Student: An asparagine at the very end of the target chain lies against the CDR2 loop of a nanobody. The target is a bacterial glyoxalase, and residues are numbered sequentially along each chain, without an antibody scheme.

Target: MTATYMHIGIPITEKKPNMIYNEAMKFWVSNVDDYDYKVEYLKFEEGTPFPEELHRRWHVAYAVDDLDRYVDDADRVICDPMDAGPGVRLAFVEKDGAVIELYEDKN

Starting nanobody: EVQLVESGGGLVQPGGSLRLSCAASGFTFSSYFMSWVRQAPGKGLEWIGRIYTKGGTDYNPSLKSLVTISRDNSKNTLYLQMNSLRAEDTATYYCARHPPYFFSDDPDDLSYLDYWGQGTTVTVSS

Backbone model:
Amino acid sequence: MTATYMHIGIPITEKKPNMIYNEAMKFWVSNVDDYDYKVEYLKFEEGTPFPEELHRRWHVAYAVDDLDRYVDDADRVICDPMDAGPGVRLAFVEKDGAVIELYEDKN
Amino acid sequence: EVQLVESGGGLVQPGGSLRLSCAASGFTFSSYFMSWVRQAPGKGLEWIGRIYTKGGTDYNPSLKSLVTISRDNSKNTLYLQMNSLRAEDTATYYCARHPPYFFSDDPDDLSYLDYWGQGTTVTVSS
């Protein structure tokens, strides 16, 4: 099992410049390379499928080789594994008090 | 600073082949999906295909038989191999960076492409 850091995700209530809107999931996201500290801002809109907890709590994202094993190891599941593209899955969990985004790309 | 620099364009005869390169710098290349997009003179942008971090690919169905996308993560380089070129393949070819996940159900949505190269021009003429 390996995990590689991707970014810190920071939920916000007011849109920032140059965010990209995801219409299906109803949220805005910033580009990590637009910020010196390589953070990712998210703004969730009404109707988003993401649980309200993610609208309030920062998260740290990791690319993982075995999503299901990290989910099984977590203390609590915030978002069950979901499709994020062909061969790409995401999940959000809590582990040791931290909100962790788990990203798996089998391509 | 994120930079993408295409090269390898030029004049080629119909039926010929050409390999384009895209040199990437200023980011962790192996952690991003990459796409090729082209624009024929007087036309809109046409998505060619995408390559995932481990080398999987998706292609525009109309171009799938003509192109192959590859990457060398150790050299931070993206490639486009084009074969059996025709006059309608005359275009400026761009490489572009894609975040490593999708924000919508439409993987062909060009709005995912956050950084673009300057383009390299391919002319197919006898």

How do they meet?

Tutor: That asparagine is Asn107. It and the nearby Asp105 form a patch held by the binder's CDR2, with help from CDR1. CDR3 covers the target's strands around Tyr103 and reaches its Asn31, Asp33 and Asp34. Every structure and change in binding we discuss is predicted by computation, and none is measured.

Student: If P100H goes into the binder's CDR3, is the complex more or less stable?

Tutor: More stable, by prediction. Proline rests against the target's Tyr103 and hydrogen-bonds to it through the backbone, whereas histidine lies against the target's Met6. The binder's Tyr101 gains a backbone hydrogen bond to target Asn22, and its Phe102 meets target Ile20, although its Tyr115 loses a hydrogen bond to target Asp34. Removing the rigid proline may let the loop settle better. This variant becomes the parent, the design on which further substitutions are made.

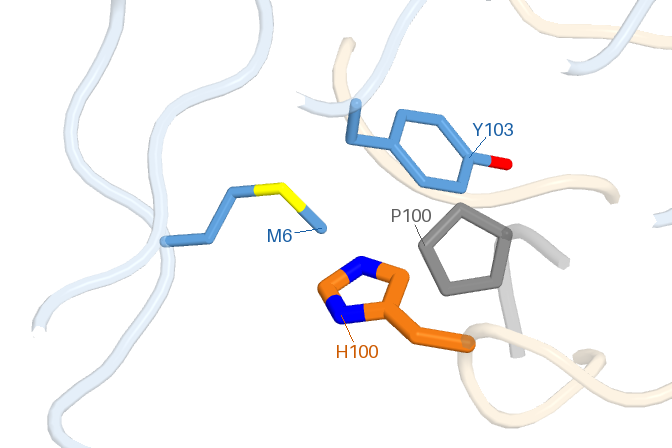
P100H with the target's Met6 and Tyr103, showing the old side chain in gray, the new one in orange and target residues in blue. Throughout, dashed lines are the polar contacts of just the one model drawn; the description keeps to bonds found in a majority of the models.

Student: Does T53Y, in CDR2, lose or gain affinity relative to the parent?

Tutor: It loses a great deal of predicted affinity. Threonine hydrogen-bonds to the target's Asp105 through both backbone and side chain. With tyrosine, no reliable binding arrangement emerges, so I can only infer that the ring is too bulky here.

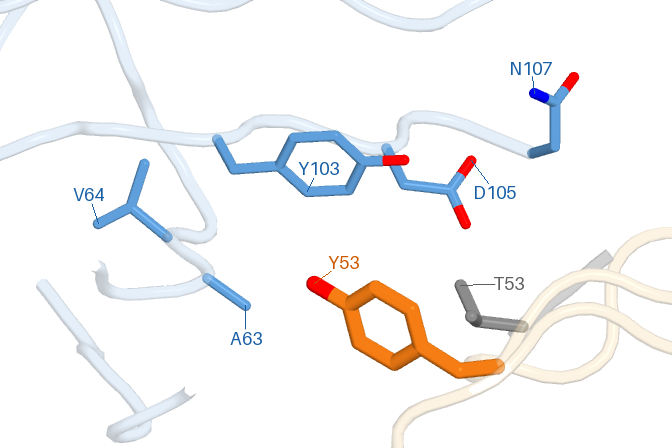
T53Y with the target's Ala63, Val64, Tyr103, Asp105 and Asn107.

Student: True or false: the T53D variant binds less tightly than the parent.

Tutor: True, it is predicted to bind far less tightly. Again the binder cannot be placed with confidence. Aspartate is close to threonine in size, but it replaces a hydrogen-bond donor with a negative charge beside the target's Asp105, which probably repels it. Thr53 stays.

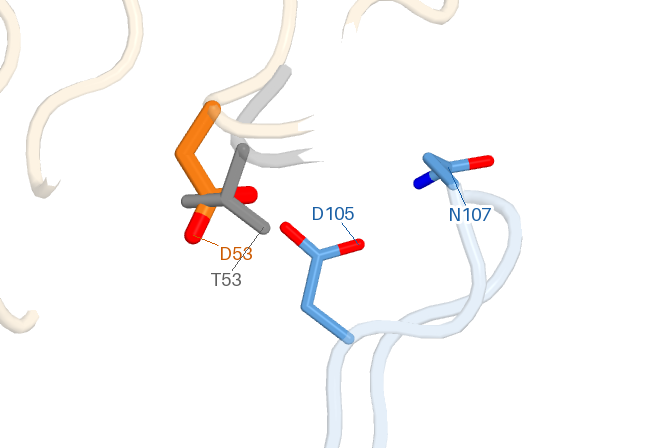
T53D with the target's Asp105 and Asn107.

Student: Hypothetically, would F33E in CDR1 make the binder worse or better?

Tutor: Neither, in the prediction. Phenylalanine sits against the target's Val88 and Asp105. Glutamate gives up that packing and brings a like charge near Asp105, which also loses a hydrogen bond from the binder's Thr53. The binder's Tyr115 regains its bond to target Asp34, possibly compensating, but the contacts don't fully explain the tolerance. The parent is unchanged.

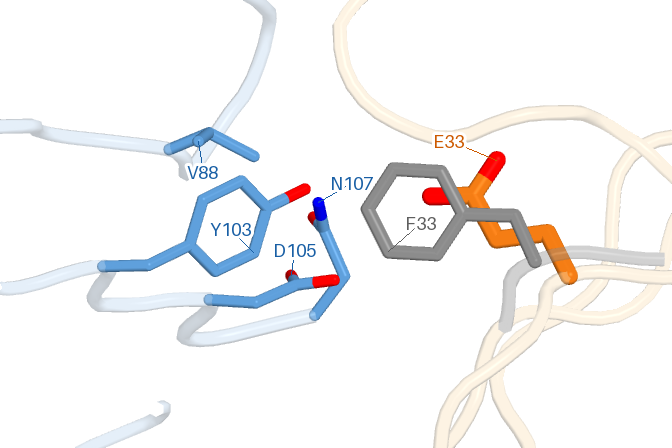
F33E with the target's Val88, Tyr103, Asp105 and Asn107.

Student: Is the K54Y variant an improvement over the parent?

Tutor: No, it is a large predicted step backward. This CDR2 lysine hydrogen-bonds to the backbone of the target's Asp105 and lies along Asn107, pairing with it backbone to backbone. Tyrosine yields no trustworthy complex. A rigid ring may fit the target's tail less easily than a flexible, positive side chain.

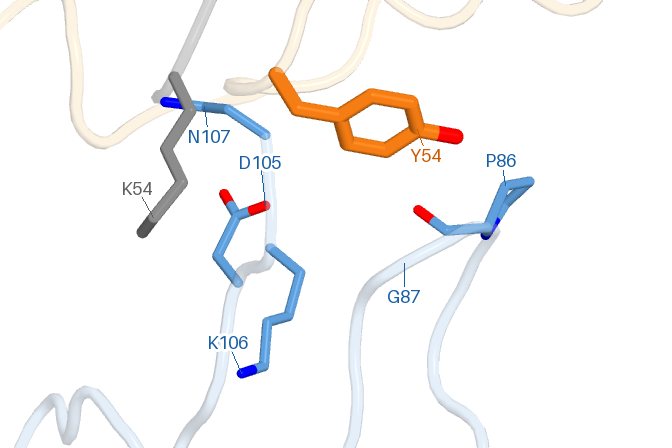
K54Y with the target's Pro86, Gly87, Asp105, Lys106 and Asn107.

Student: What verdict would you give K54H?

Tutor: Unfavourable; computed binding goes down. Histidine keeps lysine's hydrogen bonds and rests against the target's Asp105 and Asn107, so the contacts don't explain the drop. Like tyrosine, it is stiffer than lysine and mostly uncharged, which may matter near an acidic residue. Lys54 stays.

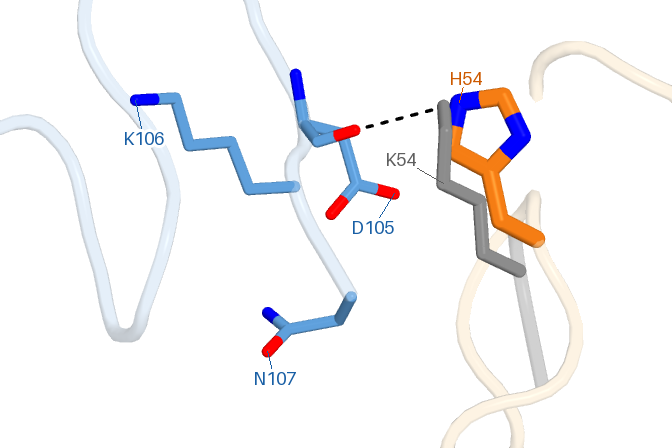
K54H with the target's Asp105, Lys106 and Asn107.

Student: With Y101Q in CDR3, is the complex more or less stable?

Tutor: Much less stable, as modelled. The binder's Tyr101 nestles among the target's His7, Leu90, Glu101 and Tyr103, hydrogen-bonding to Glu101 and, through its backbone, to Asn22. The glutamine variant has no dependable placement. Glutamine can form hydrogen bonds, but presumably cannot replace the ring's broad packing surface.

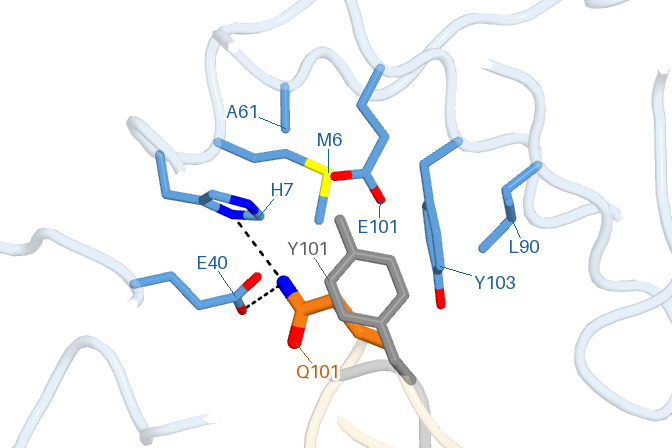
Y101Q amid target residues including His7, Leu90, Glu101 and Tyr103.

Student: Does F33Y lose or gain affinity against the parent?

Tutor: It gains a great deal of predicted affinity. Where phenylalanine only packs against the target's Val88 and Asp105, tyrosine both touches and hydrogen-bonds to Asp105 and Asn107. The added hydroxyl seems well matched to this polar patch. The binder's Thr53 loses a bond to Asp105 and its Tyr115 regains one to Asp34, but F33E does that too without benefit, which points to the hydroxyl. The new parent carries P100H and F33Y.

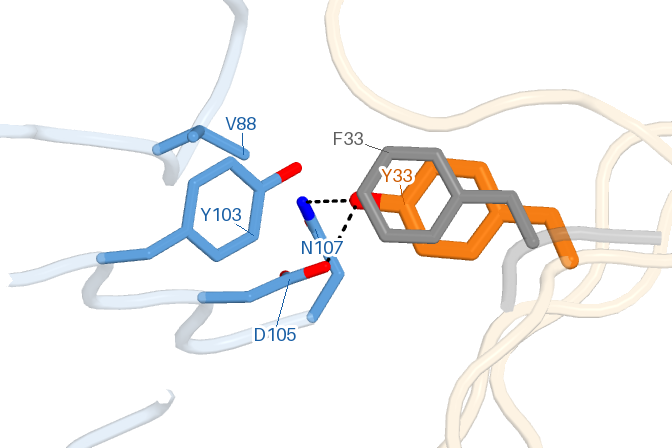
F33Y with the target's Val88, Tyr103, Asp105 and Asn107.

Student: True or false: the Y52F variant binds less tightly than this parent.

Tutor: False; predicted binding is roughly equal. Either ring at this CDR2 position leans on the target's Asn107, so this hydroxyl appears dispensable. The parent keeps Tyr52.

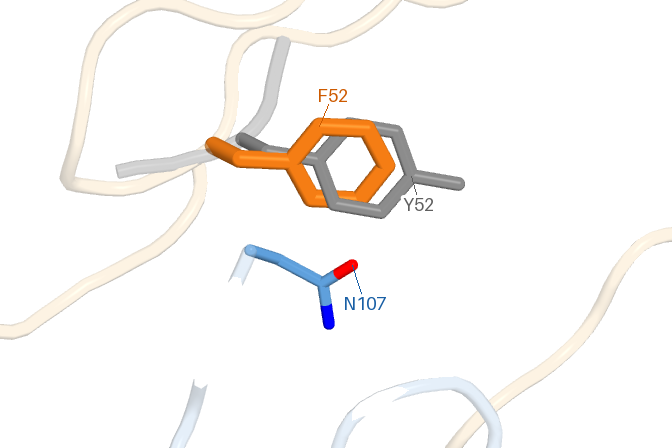
Y52F with the target's Asn107.

Student: Would Y115K, at the end of CDR3, make the binder worse or better?

Tutor: Worse, by prediction. Tyrosine lies against the target's Asp33 and hydrogen-bonds to Asp34. Lysine forms a salt bridge with Asp34 but gives up the Asp33 contact. Charged groups must shed water to pair, so the bridge may not repay the lost ring packing.

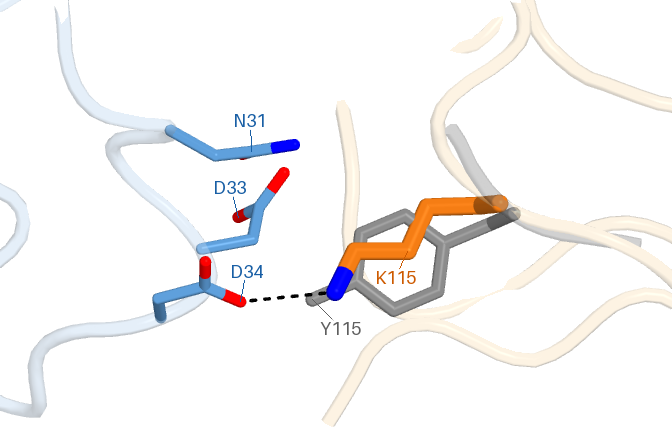
Y115K with the target's Asn31, Asp33 and Asp34.

Student: Is F102V, also in CDR3, an improvement?

Tutor: No, it is computed to be on par. Phenylalanine spreads over the target's Ile20, Tyr21, Asn22 and Val29, while valine reaches only Ile20. A smaller hydrophobic group apparently suffices, though Phe102 remains in the parent.

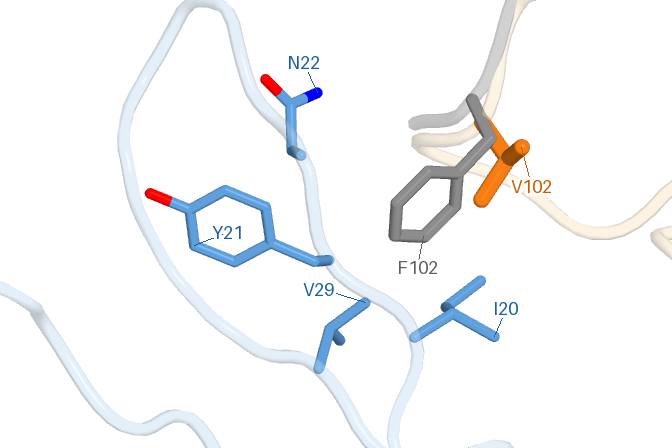
F102V with the target's Ile20, Tyr21, Asn22 and Val29.

Student: What is the verdict on R97Y, at the base of CDR3?

Tutor: Unfavourable; expected binding falls. Arginine hydrogen-bonds to the target's Asn31 and forms a salt bridge with Asp33, whereas tyrosine only grazes Asn31. The binder shifts, and its Thr28 and Tyr32 pick up hydrogen bonds to Asp33. Meanwhile its Val2 leaves Asp33, its Tyr33 stops packing against Asn107, and its Lys54 loses the bond to Asp105's backbone. The arginine probably helps set the whole binder's orientation.

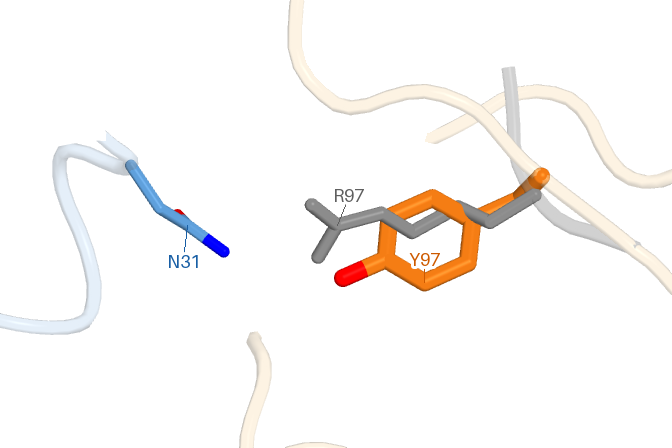
R97Y with the target's Asn31, the old binder overlaid on the new pose.

Student: If Y101R goes in, is the complex more or less stable?

Tutor: Less stable, in the model. Arginine keeps the backbone bond to the target's Asn22, hydrogen-bonds to His7 and forms salt bridges with Glu40 and Glu101. However, tyrosine's packing against His7, Leu90 and Tyr103 disappears. Taken with Y101Q, this suggests the pocket prefers an aromatic ring, and complementary charge only partly makes up for its absence.

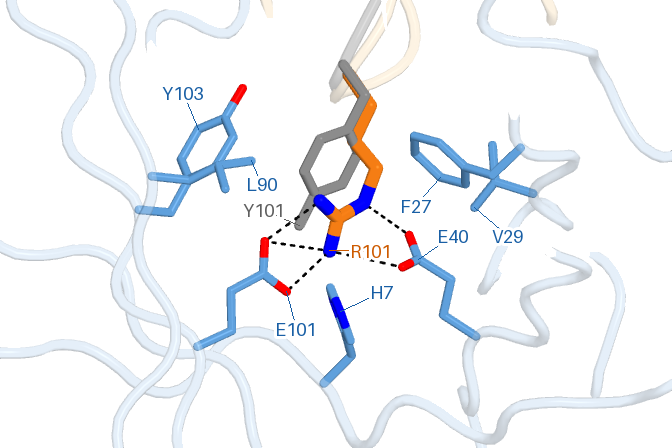
Y101R amid target residues including His7, Glu40, Leu90, Glu101 and Tyr103.

Student: Does the Y112L variant lose or gain affinity?

Tutor: It gains predicted affinity. Neither tyrosine nor leucine at this CDR3 position makes lasting contact with the target. Yet the binder's Tyr101 now also touches target Met6 and makes a backbone hydrogen bond to target Tyr103. The effect is presumably indirect, through the shape of the loop. Y112L joins P100H and F33Y in the parent.

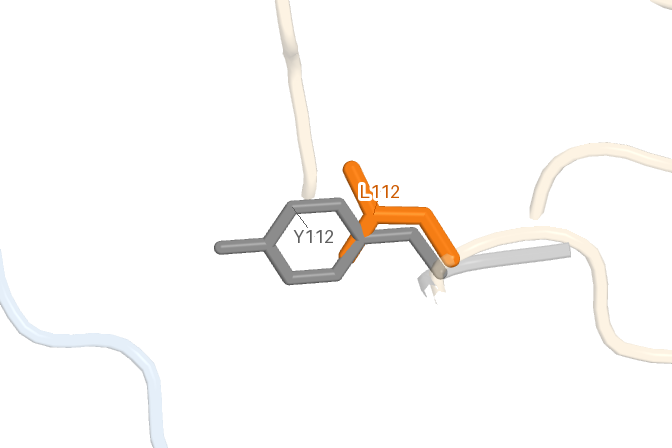
Y112L, with no target residue near enough to be drawn.

Student: True or false: the Y33P variant binds less tightly than that parent.

Tutor: True, far less tightly by prediction. Tyrosine's hydrogen bonds and packing with the target's Asp105 and Asn107 give way to a faint brush with Asp105, and the binder moves. Its Tyr101 loses the newly gained contacts, and its Phe102 leaves target Ile20. Fresh contacts, from binder Thr53 to Asp105, Tyr101 to Glu40 and Phe103 to Asn22, don't compensate. Proline lacks tyrosine's reach and may also distort the CDR1 backbone.

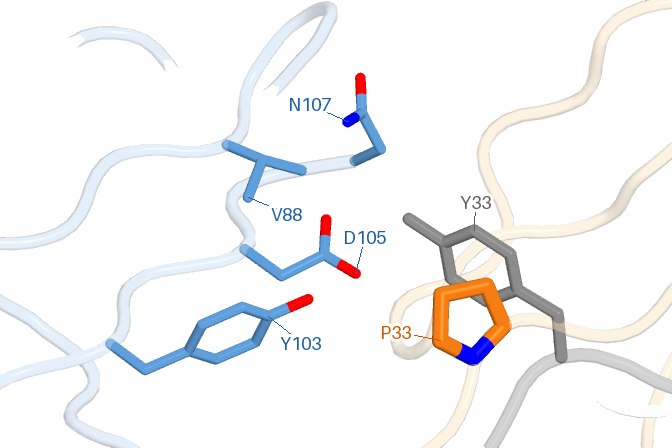
Y33P with the target's Val88, Tyr103, Asp105 and Asn107.

Student: Hypothetically, would Y52A make the binder worse or better?

Tutor: Worse, as computed. Alanine still touches the target's Asn107, but that residue loses its packing with the binder's Tyr33, and its backbone pairing moves from the binder's Lys54 to Gly56. Farther off, binder Tyr101 trades target Met6 for Phe27. Since phenylalanine is tolerated here, a ring probably helps hold the target's tail in place.

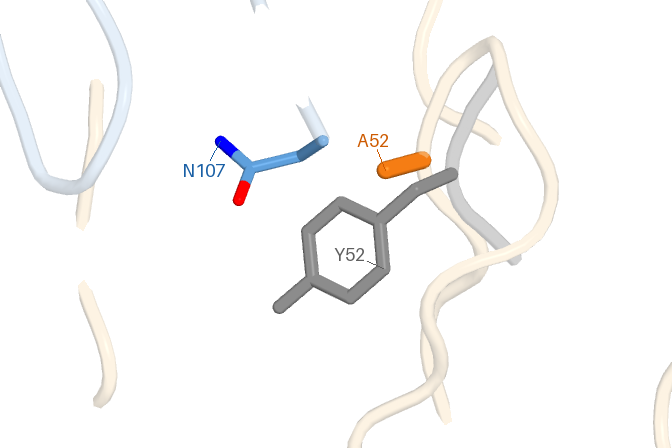
Y52A with the target's Asn107.

Student: Which design comes out best overall?

Tutor: The one carrying F33Y, P100H and Y112L. It is predicted to bind far better than the starting nanobody, and its interface is modelled with confidence.

Final design: EVQLVESGGGLVQPGGSLRLSCAASGFTFSSYYMSWVRQAPGKGLEWIGRIYTKGGTDYNPSLKSLVTISRDNSKNTLYLQMNSLRAEDTATYYCARHPHYFFSDDPDDLSLLDYWGQGTTVTVSS

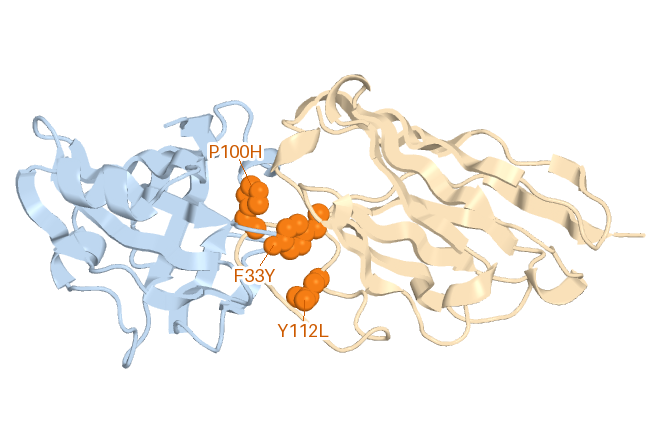
The whole final complex, with the target in pale blue, the binder in pale orange and the side chains changed by F33Y, P100H and Y112L as orange spheres.

Student: So what does this target want from a binder?

Tutor: At the target's Asp105 and Asn107, the predictions favour a hydrogen-bonding tyrosine at binder position 33, an aromatic ring at 52, threonine at 53 and lysine at 54. In the pocket lined by the target's His7, Leu90, Glu101 and Tyr103, they favour tyrosine at 101, apparently helped by histidine at 100 and leucine at 112. Position 102 accepts either phenylalanine or valine. At the target's Asn31, Asp33 and Asp34, they favour arginine at 97 and tyrosine at 115.

They argue against proline at 33, alanine at 52, a bulky ring or negative charge at 53, and rings at 54 or 97. They also argue against giving up the tyrosines at 101 and 115, even for a salt bridge: beside these acidic target residues, a ring that both packs and hydrogen-bonds is expected to serve better than a positive charge.